Scientist: The site on ARAD1D48334p is largely helical, with lysines and glutamates beside small residues, histidines and a few hydrophobic side chains. How does a nanobody cover such a mixed surface without stranding polar groups away from water?

The target sequence is: MAEDGRYIVRFKASATDDEYKKTIEGIKAAGGKVTHEYTLFKGFAAYLPQGHLTTLSTHPAVDEVENDQQVHTQ

The starting nanobody is: QVQLVESGGGLVQPGRSLRLSCAASGYSSEYLNIAWYRQAPGKQRELVASIDIFDTIKYADSVKGRFTISRDNGKNTVYLQMNSLKPEDTAVYYCNVIGTNYWGQGTQVTVSS

Colleague: It has to match both shape and hydrogen bonding. Every structure and binding effect here is computed rather than measured. Numbering runs sequentially along each chain, without an antibody scheme. The starting design, which has no reliably predicted position on the target, is our first incumbent, meaning the best design so far, on which each variant is built.

Scientist: Should D52A, in the binder's CDR2, bind worse than the incumbent?

Colleague: Yes, it is predicted to bind worse. Alanine removes a carboxylate and leaves only a methyl group. Neither design is placed with confidence, so no particular contact explains the loss.

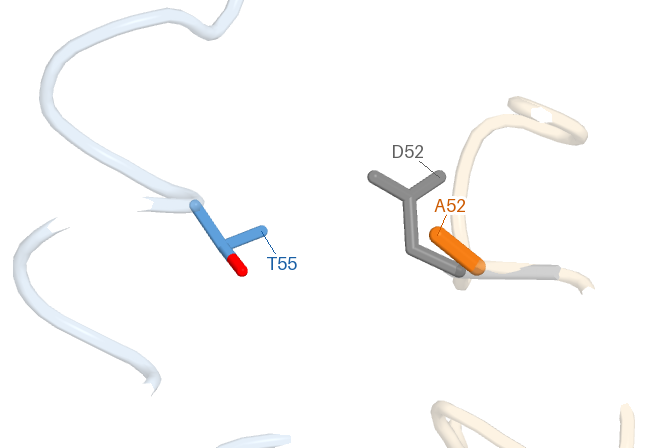
D52A near target T55, with the old side chain gray, the new one orange and the target blue. Each close-up shows one of several predicted models, with close polar atoms joined by dashes; the text follows the consensus of the predictions, so the two can differ.

Scientist: In which direction does Y31S, in CDR1, push binding?

Colleague: Downward, in the prediction. Serine keeps a hydroxyl but gives up the aromatic ring. The docking remains uncertain, so I cannot say what that ring might touch.

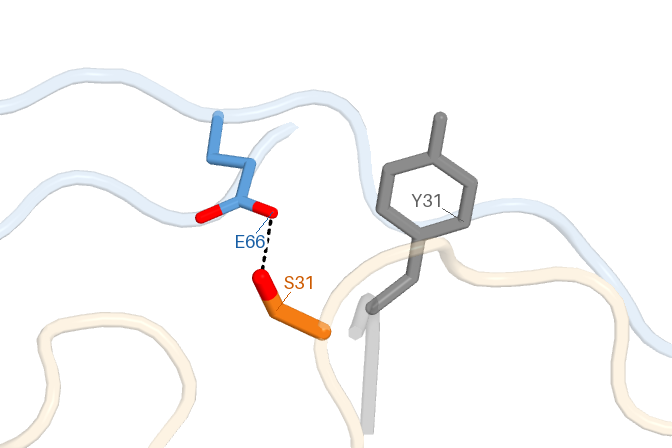
Y31S and target E66, with the old binder laid onto the new pose.

Scientist: Does D52H make the binder stick better?

Colleague: No, modelled binding is worse. A bulkier, mostly neutral ring replaces the short acid, again without a trustworthy arrangement to interpret. The starting design remains the incumbent.

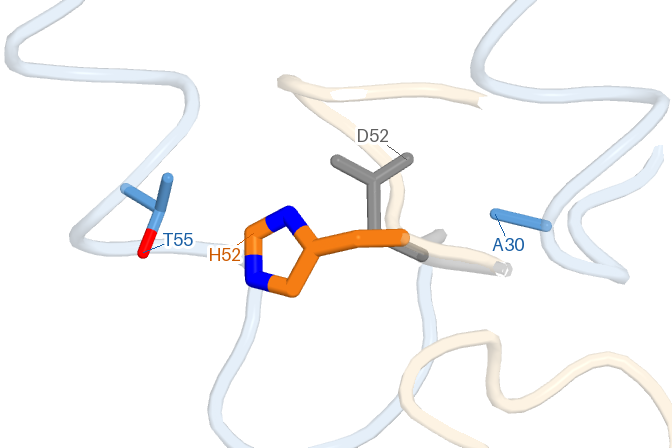
D52H near target A30 and T55, with the old binder laid onto the new pose.

Scientist: Would S29V/N33Q, both in CDR1, weaken binding?

Colleague: No, it is predicted to bind better, and there is now a credible complex. Binder Q33 lies against target H52 and T55 and hydrogen bonds to T55, while binder V29 makes no consistent contact. Glutamine's extra methylene may let the amide reach this helix, though the two changes are not separated. Both carry forward.

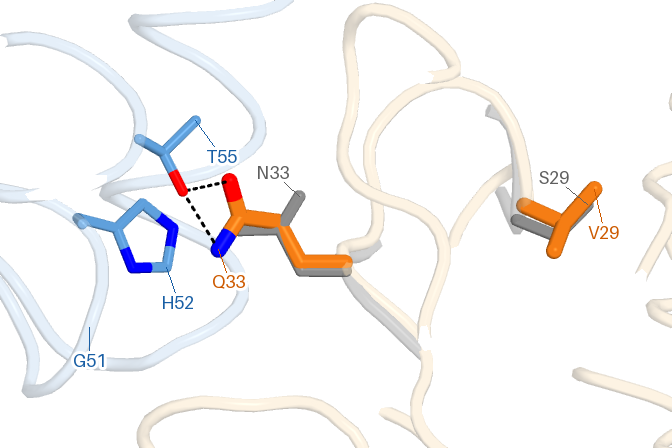
S29V/N33Q with target G51, H52 and T55.

Scientist: Which way does I53Y, in CDR2, move binding?

Colleague: Upward, by prediction, so it joins the incumbent. The isoleucine rests against target K22. Tyrosine spreads across target T23, G26, H52 and T55 and hydrogen bonds to H52, and binder Q33 gains its own bond to that histidine. The likely advantage is a long, flat side chain that bridges two helical stretches and offers a polar tip.

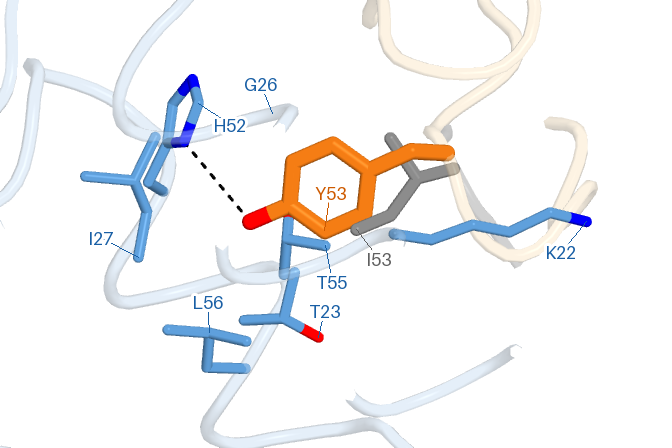
I53Y among target K22, T23, G26, H52 and T55.

Scientist: Does Y31T/L32V/D55E improve the grip?

Colleague: No, predicted binding is far worse. Binder Y31 lies against target K22 and E25, which threonine only grazes. Binder position 32 skims target A29 either way, and binder position 55 loses a faint contact with target K22. New contacts elsewhere, with target F11, Q50 and L56, do not compensate. Losing the ring is a plausible cause, but it is not isolated.

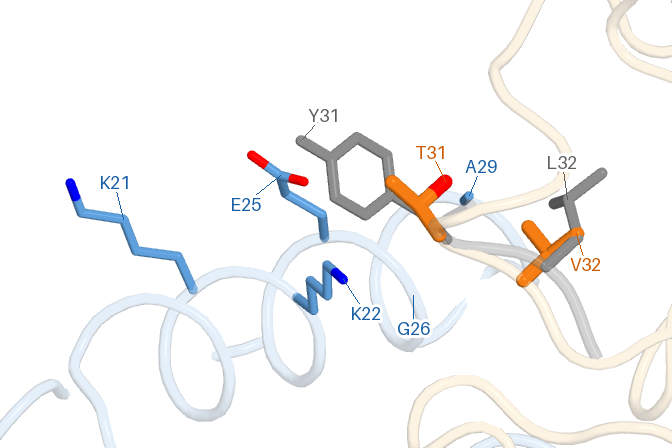
Y31T and L32V near target K22, E25, G26 and A29.

Scientist: Should Y27R/G99S, in CDR1 and CDR3, bind worse than the incumbent?

Colleague: Yes, it is expected to. Arginine keeps the tyrosine's contact with target A29. Binder G99 only brushes the target, whereas serine settles against target Q50 and hydrogen bonds to its backbone. However, binder Q33 loses its bond to target H52, so a local gain may come at the expense of the neighbouring fit.

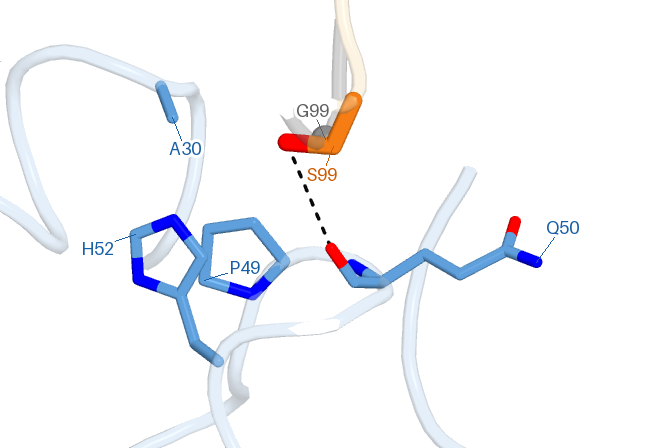
G99S near target A30, P49, Q50 and H52.

Scientist: Where does Y27H push binding?

Colleague: Nowhere much; the prediction stays about level and the incumbent stays. Histidine meets target A29 as tyrosine does. An alanine side chain offers only a methyl group, which either ring can presumably cover.

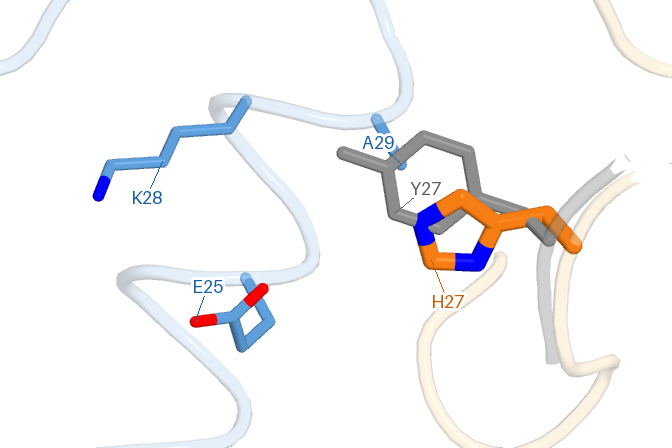
Y27H beside target E25, K28 and A29.

Scientist: Does G99R make the binder hold more tightly?

Colleague: No, computed binding is far worse. The glycine sits lightly against target M1, A30, P49 and Q50, and with arginine the binder has no dependable placement. There may be too little room for a long, charged side chain, or CDR3 may need glycine's backbone freedom.

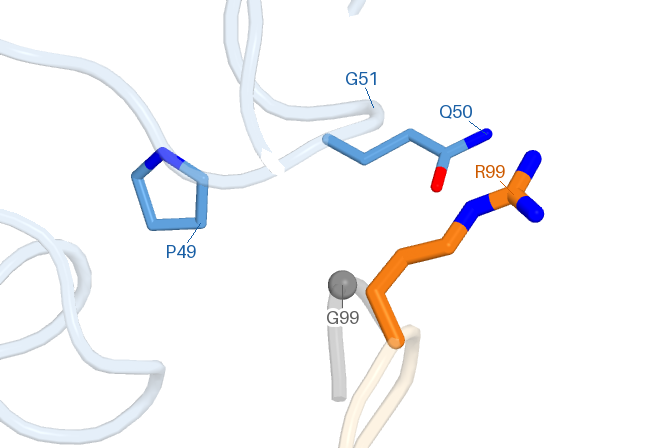
G99R beside target P49, Q50 and G51.

Scientist: Is Y27W likely to bind worse?

Colleague: No, it is predicted to bind about the same, and it is not kept. Tryptophan retains the contact with target A29 and adds target K28. Extra ring surface seems to buy little here.

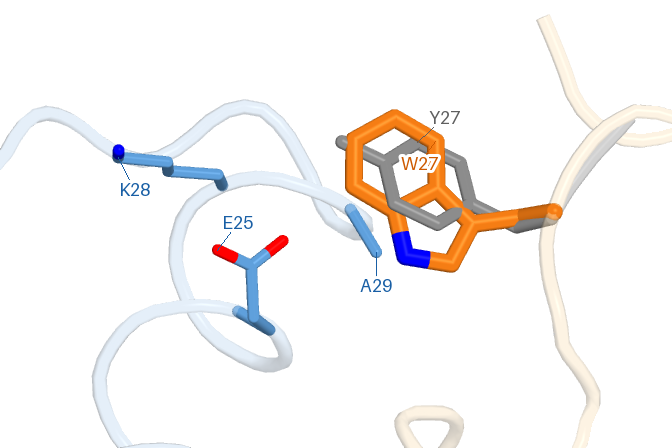
Y27W beside target E25, K28 and A29.

Scientist: In which direction does Y27K/F54Y take binding?

Colleague: Upward in the prediction, making this the incumbent. Binder F54, in CDR2, contacts target E19, T55, L56 and H59. Tyrosine keeps the latter three and trades E19 for target T23, to which it hydrogen bonds. Binder K27 only skims target A29. Elsewhere, the backbones of binder G99 and target Q50 form a hydrogen bond, and binder E30 no longer sits near the like charge of target D18. The added hydroxyl is an appealing explanation, but either change could contribute.

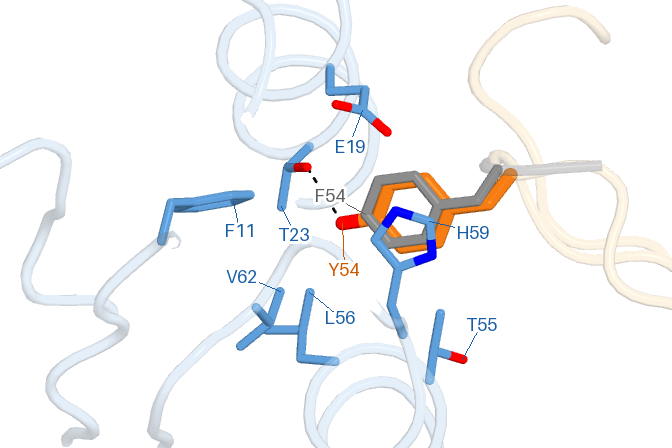
F54Y among target E19, T23, T55, L56 and H59.

Scientist: Does E30Q/D52Y/Y53S help the binder stick?

Colleague: No, predicted binding falls steeply, and the docking becomes uncertain. In the incumbent, binder E30 grazes target K22, D52 rests on target T55, and Y53 bridges the helices and bonds to target H52. Serine seems too short for that bridge, and tyrosine at binder position 52 may crowd it, but their effects cannot be separated.

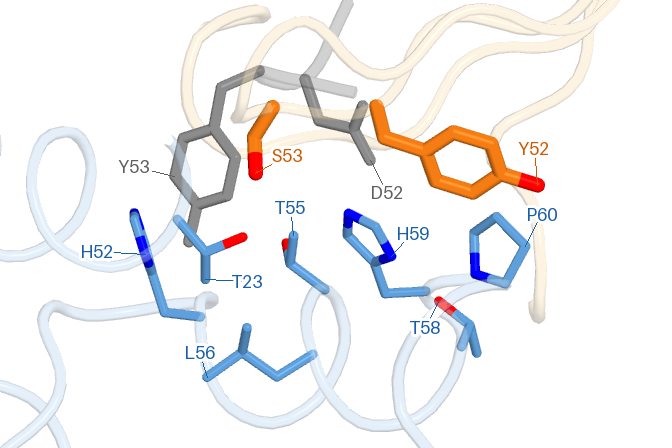
D52Y and Y53S near target T23, H52, T55 and L56.

Scientist: Should D52E/I98V bind worse than the incumbent?

Colleague: Yes, far worse by prediction, with no reliable complex. Both changes look conservative, yet glutamate lengthens the side chain resting on target T55 and may not fit. Binder I98, in CDR3, bonds to target H52 through its backbone, which valine could in principle also do. That casts suspicion on the glutamate without proving it responsible.

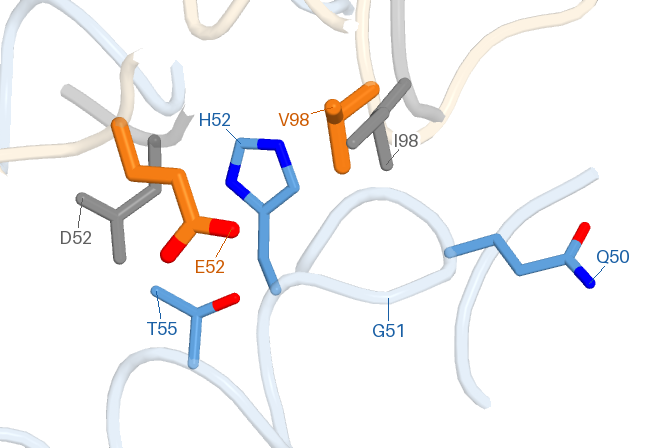
D52E/I98V with target Q50, G51, H52 and T55.

Scientist: Which way does Q33N/Y54Q push binding?

Colleague: Sharply downward in the model, which no longer places the binder confidently. Binder Q33 bonds to target H52 and T55, and asparagine may fall short of them. Glutamine at binder position 54 can still form hydrogen bonds, but lacks the ring that covers target T23, T55, L56 and H59. Either loss could matter.

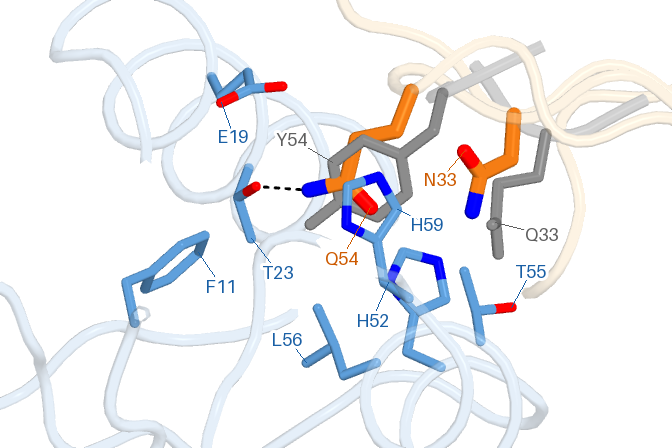
Q33N/Y54Q with target T23, H52, T55, L56 and H59.

Scientist: Does D52L strengthen binding?

Colleague: No, it is predicted to be far worse. Leucine still touches target T55, as aspartate does, but its neighbours suffer: binder Q33 loses its packing against target H52, and binder Y53 against target H52 and T55. I infer that a bulkier, nonpolar group here disturbs how those residues sit.

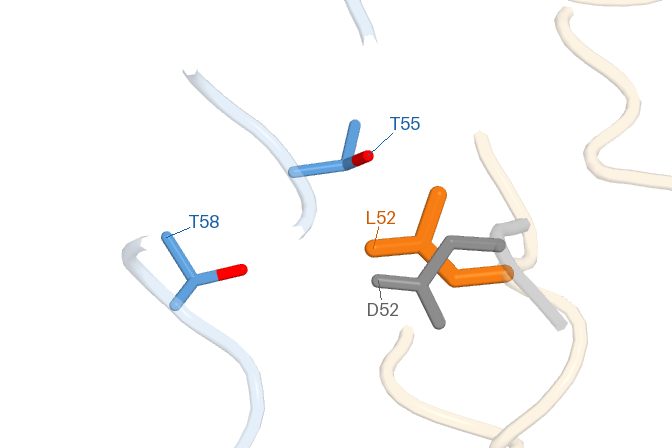
D52L beside target T55 and T58.

Scientist: Would Q33E/T100V bind less well than the incumbent?

Colleague: Yes, modelled binding is worse. Glutamate keeps the bond to target T55 but loses both the bond and the packing with target H52. Binder position 100, in CDR3, meets target A30 either way, and binder I98 gains contact with target G51. Unlike an amide, a carboxylate cannot donate a hydrogen bond and is costly to bury, which may explain the result, though the valine is not cleared.

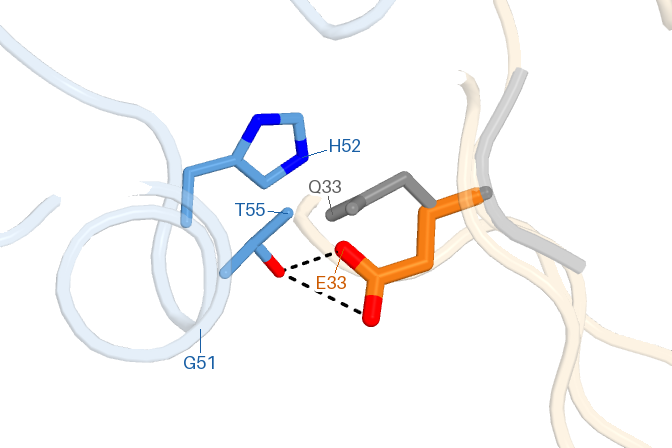
Q33E beside target G51, H52 and T55.

Scientist: Where does Y31F/D52A/Y53I send binding?

Colleague: Far downward, by prediction, leaving no convincing placement. The variant strips the hydroxyl from the ring lying on target K22 and E25, shortens the residue on target T55, and removes the tyrosine bonded to target H52. Alanine at binder position 52 and isoleucine at 53 are each the poorer option in earlier single comparisons, so both are plausible contributors.

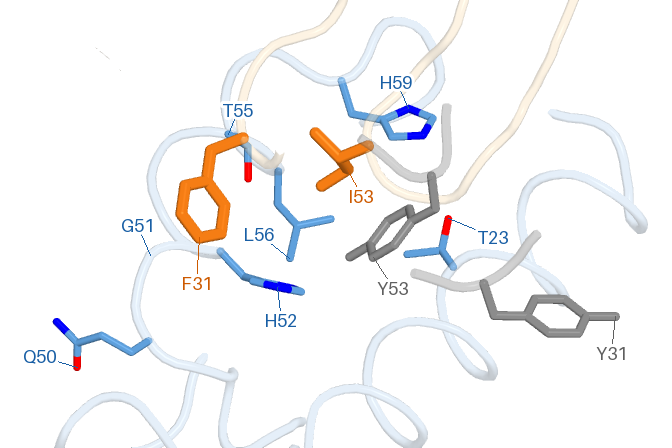
Y31F and Y53I with target T23, H52, T55 and L56.

Scientist: Does D52N/I57T/I98V make the binder stick better?

Colleague: Yes, predicted binding improves, and all three changes are kept. Binder N52 rests on target T55 as aspartate does, V98 preserves the backbone bond to target H52, and binder position 57 has no lasting target contact before or after. These contacts do not explain the gain. Keeping aspartate's shape without its charge may help, but no change is isolated. Valine's acceptance here does add to the suspicion of glutamate in D52E/I98V.

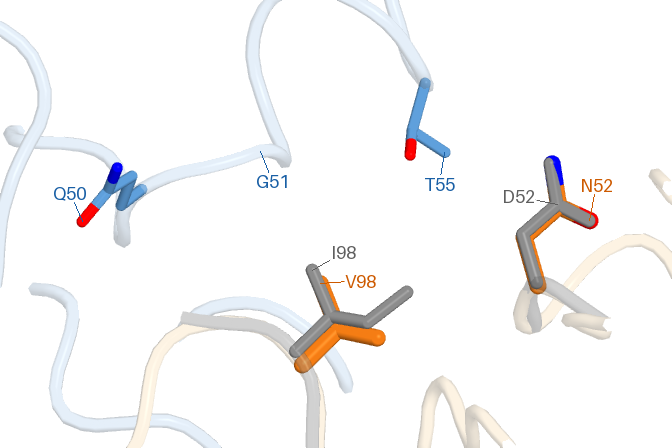
D52N and I98V with target Q50, G51 and T55.

Scientist: Which design comes out best overall?

Colleague: That variant, which carries Y27K/S29V/N33Q/D52N/I53Y/F54Y/I57T/I98V relative to the start. It is predicted to bind far better than the starting design, with a confidently modelled interface.

Its sequence is: QVQLVESGGGLVQPGRSLRLSCAASGKSVEYLQIAWYRQAPGKQRELVASINYYDTTKYADSVKGRFTISRDNGKNTVYLQMNSLKPEDTAVYYCNVVGTNYWGQGTQVTVSS

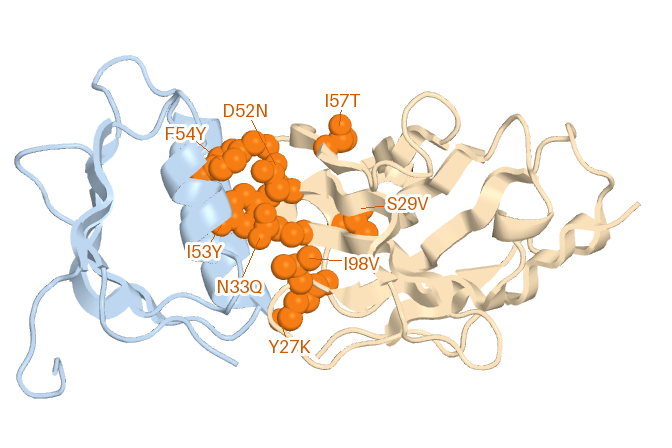
The whole final complex, with the target pale blue, the binder pale orange and side chains that differ from the start as orange spheres.

Scientist: So what does this target want from a binder?

Colleague: The predictions favor aromatic rings and neutral hydrogen bonding groups gathered around target T23, H52 and T55. Glutamine at binder position 33 bonds to both the histidine and T55. Tyrosine at binder position 53 bridges the helices and bonds to the same histidine, and it is the one improvement shown by a single change. Tyrosine at binder position 54 covers target L56 and H59 while bonding to target T23.

Around that core, they favor a short polar side chain at binder position 52, asparagine or aspartate, and probably a ring at binder position 31 against target K22 and E25. In CDR3, the best design has the backbone of V98 bonded to target H52, glycine at 99, and T100 against target A30. Binder position 27 accepts several side chains.

They disfavor alanine or bulkier residues at binder position 52 and arginine at 99. Variants that shorten or charge binder Q33, or remove the rings at binder positions 31, 53 or 54, also fare poorly, though mostly alongside other changes. An added contact is not enough in itself, especially when the fit around target H52 loosens.